# Nanobody variants against a Massilia lysozyme inhibitor

Target, a lysozyme inhibitor from Massilia: MAAATCSLLPAGAESLCAPHEPVVFACHVGTKIVSLCRPAEGEGVLSYRFGRPAALEMRYPEPGRPVRSAFTVSTLPLVGGGETTVAFERGGYTYTVYSRVARGADGATPEFEDGLLVKRRGKVVSKLRCEDGGEGFREPVAEWKMK

Starting nanobody: EVQLVESGGGLVQPGGSLRLSCAASGRISSNSNMAWYRQAPGKGRELVAGISADGSTDYADSVKGRFTISRDNAKNTLYLQMNSLRPEDTAVYYCVAQEFPGGSSSGETYFSKRYWGQGTLVTVSS

Folding the sequences together gives this model.
Amino acid sequence: MAAATCSLLPAGAESLCAPHEPVVFACHVGTKIVSLCRPAEGEGVLSYRFGRPAALEMRYPEPGRPVRSAFTVSTLPLVGGGETTVAFERGGYTYTVYSRVARGADGATPEFEDGLLVKRRGKVVSKLRCEDGGEGFREPVAEWKMK
Amino acid sequence: EVQLVESGGGLVQPGGSLRLSCAASGRISSNSNMAWYRQAPGKGRELVAGISADGSTDYADSVKGRFTISRDNAKNTLYLQMNSLRPEDTAVYYCVAQEFPGGSSSGETYFSKRYWGQGTLVTVSS
């Protein structure tokens, strides 16, 4: 029998990272992708990317413009879990990539969520939740320094 | 690196039982929360049962009294005993694990990678 068995192969979400860059975070939010990328070698310099594969909308830090301590990494305890965030500020906006597990409103069952939260002056202007099957941060999210 | 591999799915008649296993092929901290999710055709992925790092368990209302989650930390394995199966339990069942950043641990990295298995199909049909 020559029929190929179509199996669902495990694959991380498509990313906006270059082929040589390890993917720290990636998820689809509709037709767009949120990514955090780092260099393959040496000290990590984290790079945020947002947009479509053929039409990048945002990259931070900008090429050739290093930013000292560009990202803030934090972990917040939550009821039944925690939330890890990687955040930066640009143009009066705060961009927060997050991965969360916490108990839902019923008080016991873990709920898992990844996404991007955008605030301006403390107000949420956008919250984009990753599609099902998010993997959170794929590598340790240590403080990465921009030199 | 951790891989989660589910097994134990299959075809079963209504009223029957199955036991799902989720084996980890790497270190999973005893501080990890683990859960079973399921996804039926045309529906989103839904939580079925969870077990917290401290051993507390809970269940979706639709499965309470019929399903039992347990884990064997020595074997790095999560189980789901499913009894009194119904056609609406038909779905692909996924195992998930994610460690909470530690409370009393020192020097720890803020790391919260979430691991999903590839799923095991359960079909309940007469």

The site spanned target strands bearing Ser99, Val101, Phe112 and Asp114, and loops around Gly80, Pro110 and Glu135. The nanobody met it mainly through CDR3 and framework residues. Numbering is sequential along each chain, not by an antibody scheme. All structures and outcomes were computed predictions, with nothing measured in a lab.

## 1. Asp58 to Met

In the binder's CDR2, Asp58 rested against target Ala108. Methionine came out behind the starting design in the prediction. The variant could not be placed reliably, so its contacts offered no explanation.

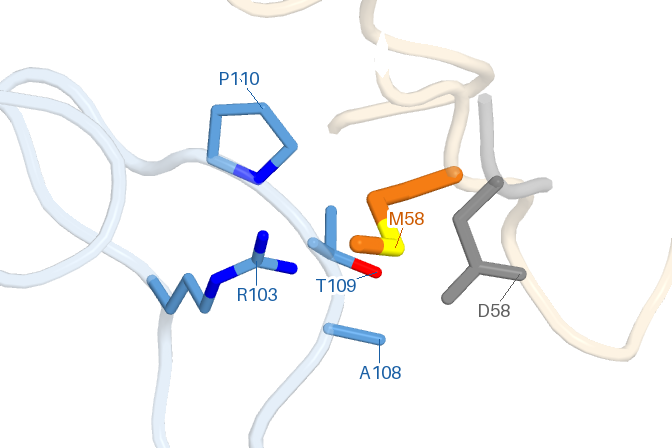
Binder Asp58 (gray) to Met (orange), with target Arg103, Ala108, Thr109 and Pro110 (blue). The close-ups each come from a single predicted structure, whose polar contacts are dashed; the discussion ignores those that don't recur across predictions.

## 2. Asn33 to Gln

Asn33 in CDR1 only grazed target Gly80. With glutamine, predicted affinity was about the same, and Asn stayed. The longer side chain reached target Gly80, Gly81 and Val101, but extra reach with a polar tip apparently added little.

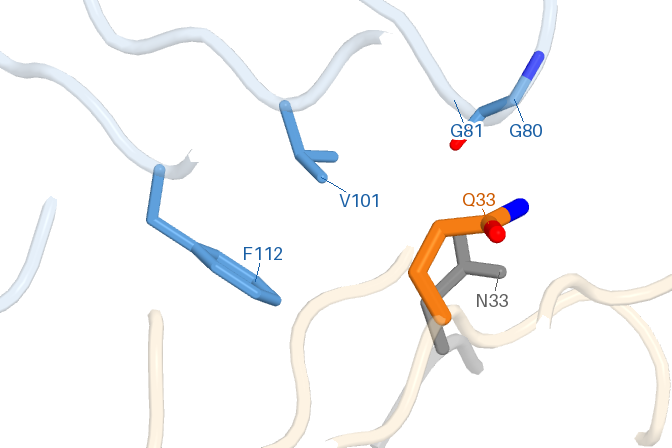
Asn33 to Gln, with target Gly80, Gly81 and Val101.

## 3. Arg114 to Asp

Arg114 in CDR3 formed a salt bridge with target Asp114, lay against Phe112, and hydrogen-bonded to Ser99 and the target backbone at Arg100, Gly134 and Glu135. Predicted affinity fell steeply with aspartate, and no dependable pose emerged. A short acid probably could not replace those side-chain bonds and would be repelled by target Asp114.

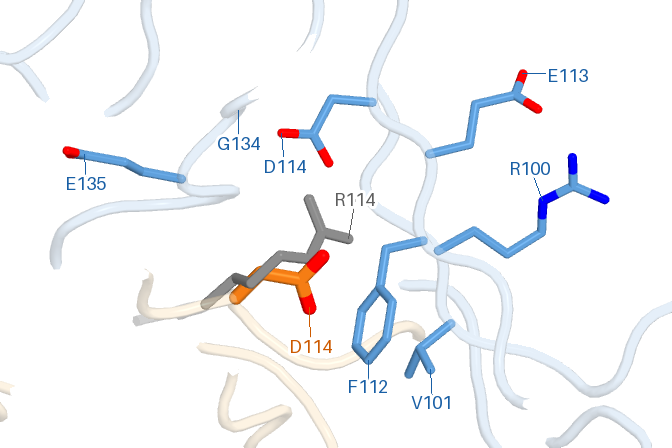
Arg114 to Asp, overlaid on the earlier pose, with target Phe112, Asp114 and Glu135.

## 4. Asn33 to Val

This mutation also replaced Asn33, which scarcely reached target Gly80. Valine was superior by the score and was carried forward. It settled against target Val101 and Phe112, suggesting that a compact nonpolar group suited this hydrophobic patch better than either amide.

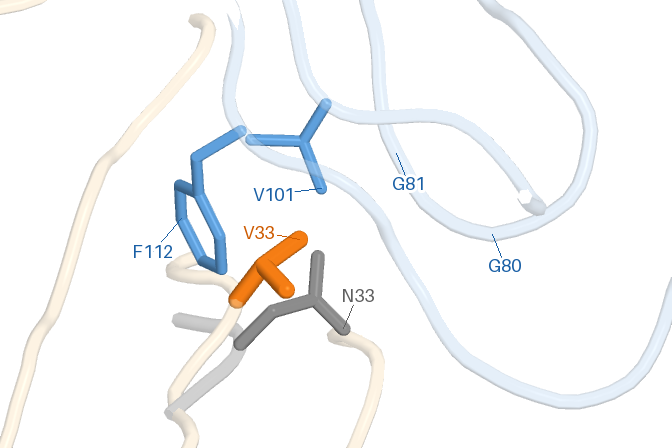
Asn33 to Val, with target Val101 and Phe112.

## 5. Ser52 to Phe

Ser52 in CDR2 touched target Gly80. Predicted affinity rose sharply with phenylalanine, which joined Val33 in the best design so far. The ring kept that contact and added target Arg103 and Pro110, probably covering a surface between the loops that serine was too small to span.

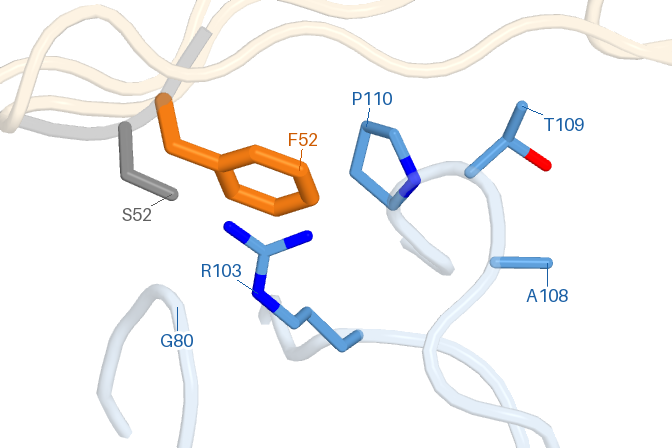
Ser52 to Phe, with target Gly80, Arg103 and Pro110.

## 6. Pro101 to Asn

Pro101 in CDR3 brushed target Thr75. Asparagine was computed to be unfavorable and was dropped. It found no stable partner, and binder Lys113 lost its backbone hydrogen bond with target Phe137. Proline's rigidity may have helped shape CDR3.

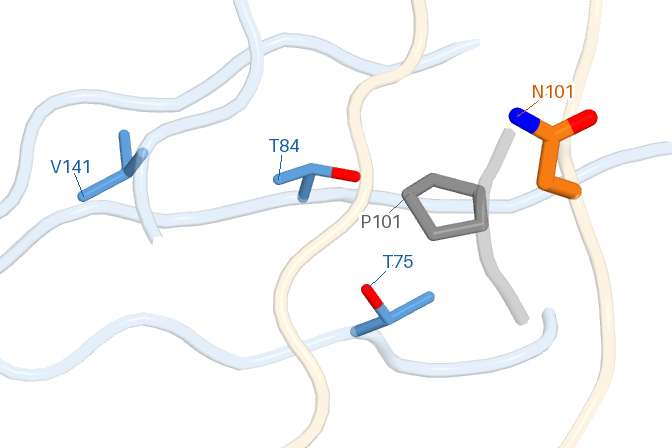
Pro101 to Asn, with target Thr75, Thr84 and Val141.

## 7. Val33 to Ile

Binder Val33 now sat among target Val101, Pro110 and Phe112. Isoleucine came out behind in the prediction, so Val remained. The contact with target Pro110 disappeared while the other two persisted, hinting that the extra carbon fitted the space less well.

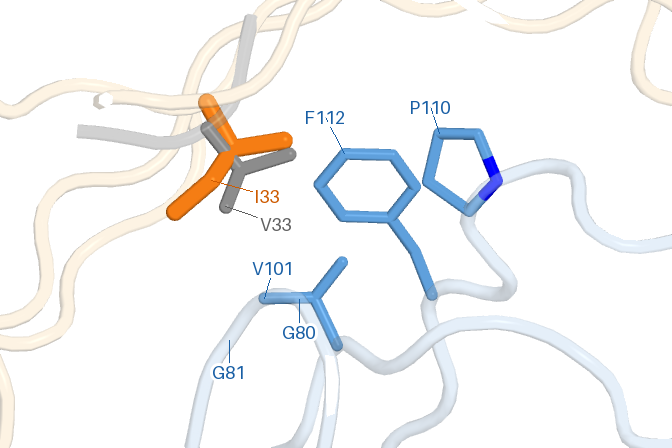
Val33 to Ile, with target Val101, Pro110 and Phe112.

## 8. Thr109 to Ile

The binder's Thr109, in CDR3, leaned on target Pro140. Predicted affinity was lower with isoleucine, and Thr was retained. Ile touched the same proline, so local contacts did not explain the result, although binder Asp58 and Lys113 lost hydrogen bonds to the target backbone.

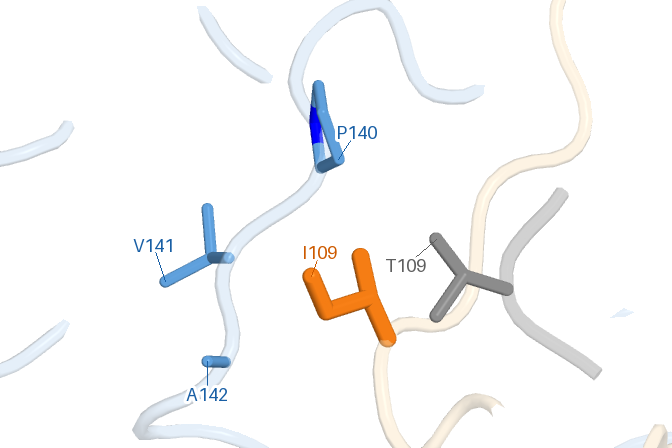
Thr109 to Ile, with the old binder overlaid on the new pose beside target Pro140.

## 9. Phe100 to His

Phe100 in CDR3 covered target Gly81, Gly82 and Val101. Histidine was roughly level by the score and was not adopted. It contacted only target Gly81 but hydrogen-bonded to its backbone, perhaps offsetting the reduced nonpolar coverage.

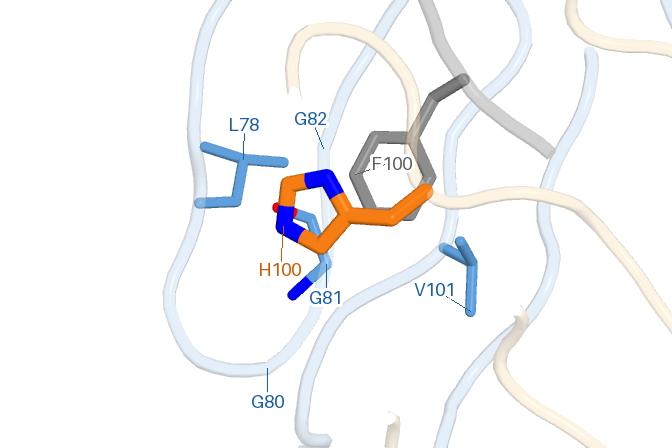
Phe100 to His, with target Gly81, Gly82 and Val101.

## 10. Phe52 to Gln

Binder Phe52 bridged target Gly80, Arg103 and Pro110. Glutamine was far inferior by the score, so Phe stayed. Of the three contacts, only Gly80 survived, and binder Ser56 lost its hydrogen bond to target Arg103. Like serine, a flexible amide seemed a poor substitute for a broad ring.

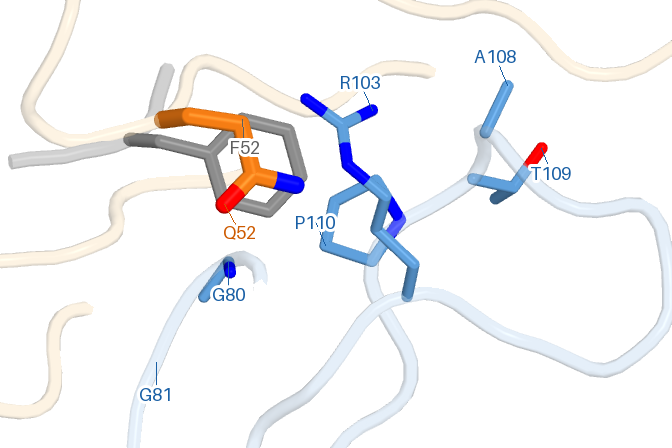
Phe52 to Gln, with target Gly80, Arg103 and Pro110.

## 11. Ser112 to Asn

Ser112 in CDR3 touched target Thr84 and shared a backbone hydrogen bond with target Phe137. Predicted affinity fell with asparagine, and Ser was kept. Asn gained hydrogen bonds to target Ser99, but binder Asp58 lost its bond to the backbone of target Thr109. The new bonds may have come at the expense of fit elsewhere.

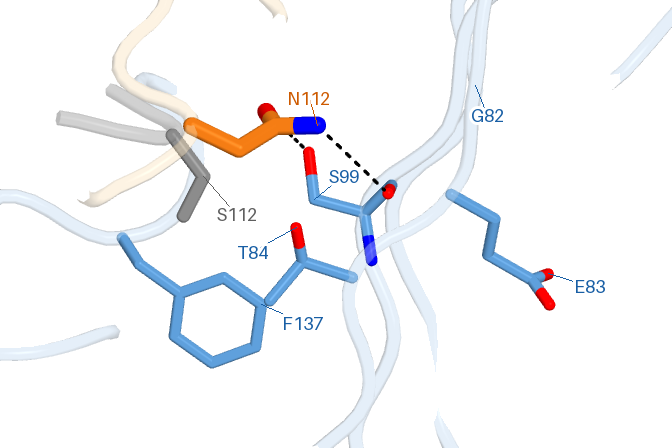
Ser112 to Asn, with target Thr84, Ser99 and Phe137.

## 12. Phe111 to Leu

Phe111 in CDR3 lay against target Glu139 and Pro140. Leucine came out ahead in the prediction and entered the best design so far. It occupied a different spot, against target Gly82, Ser99 and Arg100, with its backbone hydrogen-bonded to target Thr84. The smaller side chain may have let the loop settle onto the strands.

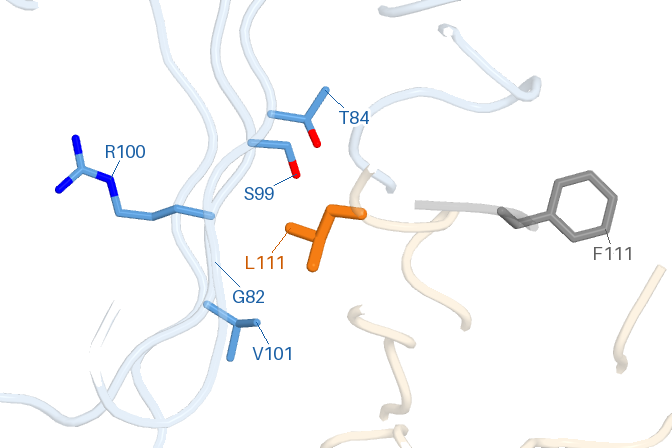
Phe111 to Leu, with the old binder overlaid on the new pose beside target Gly82, Thr84, Ser99 and Arg100.

## 13. Tyr110 to Arg

Tyr110 in CDR3 contacted target Thr84, Val141 and Ala142. Arginine was computed to be strongly unfavorable and was discarded. It made no lasting contact, and the binder shifted, losing the salt bridge from its Asp54 to target Arg103. This largely nonpolar patch probably suited a ring better than a charge.

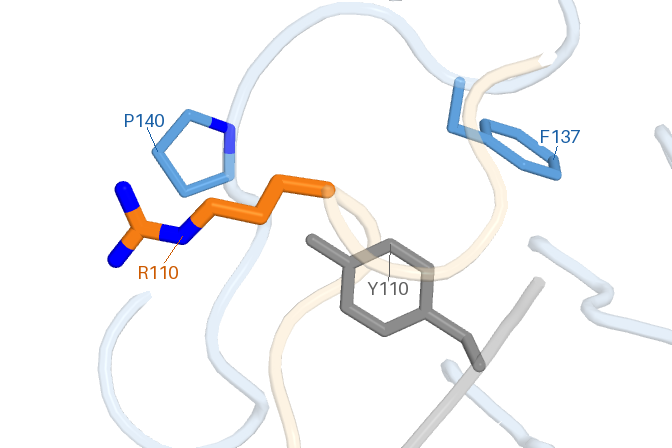
Tyr110 to Arg, with the old binder overlaid on the new pose beside target Phe137 and Pro140.

## 14. Val33 to Asn

Binder Val33, in contact with target Val101, Pro110 and Phe112, reverted to its starting residue. Predicted affinity was far lower, and Val remained. The variant had no trustworthy pose, suggesting that nonpolar contact here still mattered with binder Phe52 and Leu111 present.

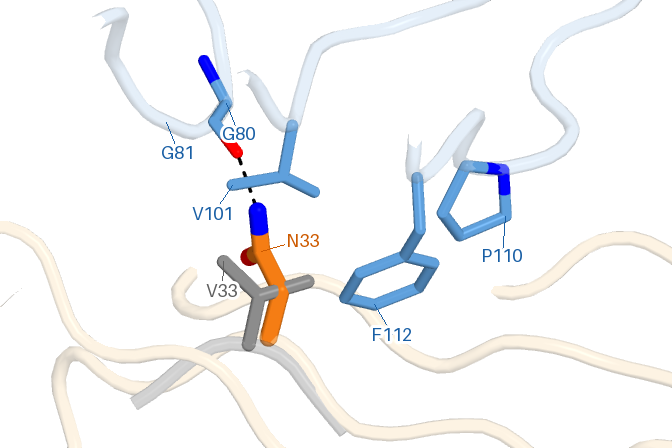
Val33 to Asn, with target Val101, Pro110 and Phe112.

## 15. Ala35 to Met

Ala35 in CDR1 was tucked against target Pro110 and Phe112. Methionine came out far behind in the prediction. It touched only Phe112 on the target, and the binder moved, its Tyr37 losing contact with that ring. There was probably too little room for a long side chain.

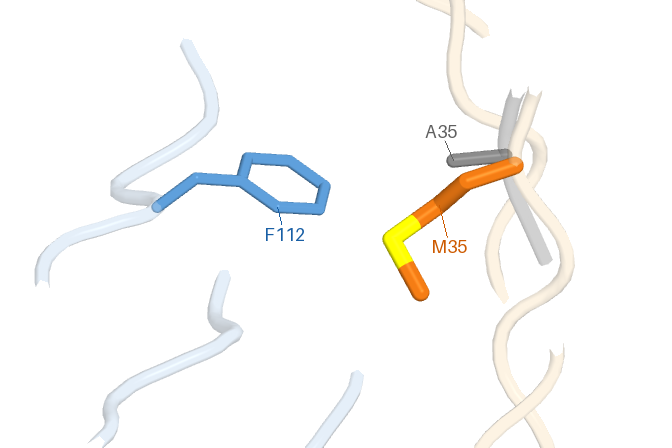
Ala35 to Met, with the old binder overlaid on the new pose beside target Phe112.

## The best design and what the predictions favor

The best design was variant 12, combining Asn33 to Val, Ser52 to Phe and Phe111 to Leu. It was far superior to the start by the score, with a confidently predicted interface.

Final sequence: EVQLVESGGGLVQPGGSLRLSCAASGRISSNSVMAWYRQAPGKGRELVAGIFADGSTDYADSVKGRFTISRDNAKNTLYLQMNSLRPEDTAVYYCVAQEFPGGSSSGETYLSKRYWGQGTLVTVSS

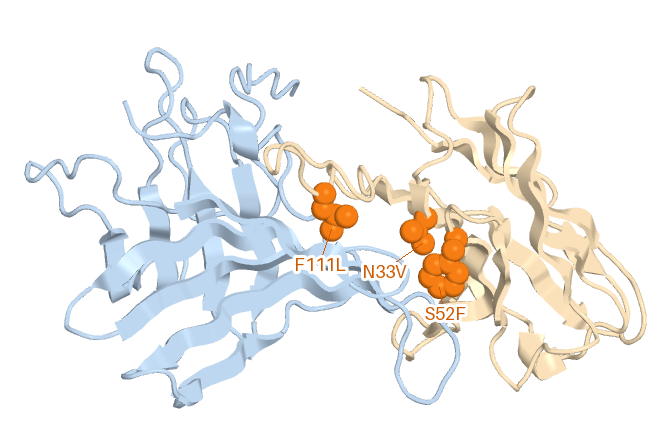
The final complex, with the target pale blue, the binder pale orange and the mutated side chains as orange spheres.

The predictions favored a close nonpolar fit around target Val101, Pro110 and Phe112, with compact Val at binder position 33 and small Ala at 35. Binder Tyr37, Val96 and Gln98 also lined this patch but were never varied. Aromatic rings were preferred at binder position 52, between the target loops, and at 110, against target Val141 and Ala142.

In CDR3, the predictions favored Arg114 opposite target Asp114, along with Leu at binder position 111, Pro at 101, Thr at 109 and Ser at 112. Position 100 accepted either Phe or His. In CDR2, Asp was preferred to Met at 58.

The changes to avoid most, by these predictions, were an acid at binder position 114, bulk at 35, Asn in place of Val33, and a flexible polar or charged side chain in place of the rings at 52 and 110.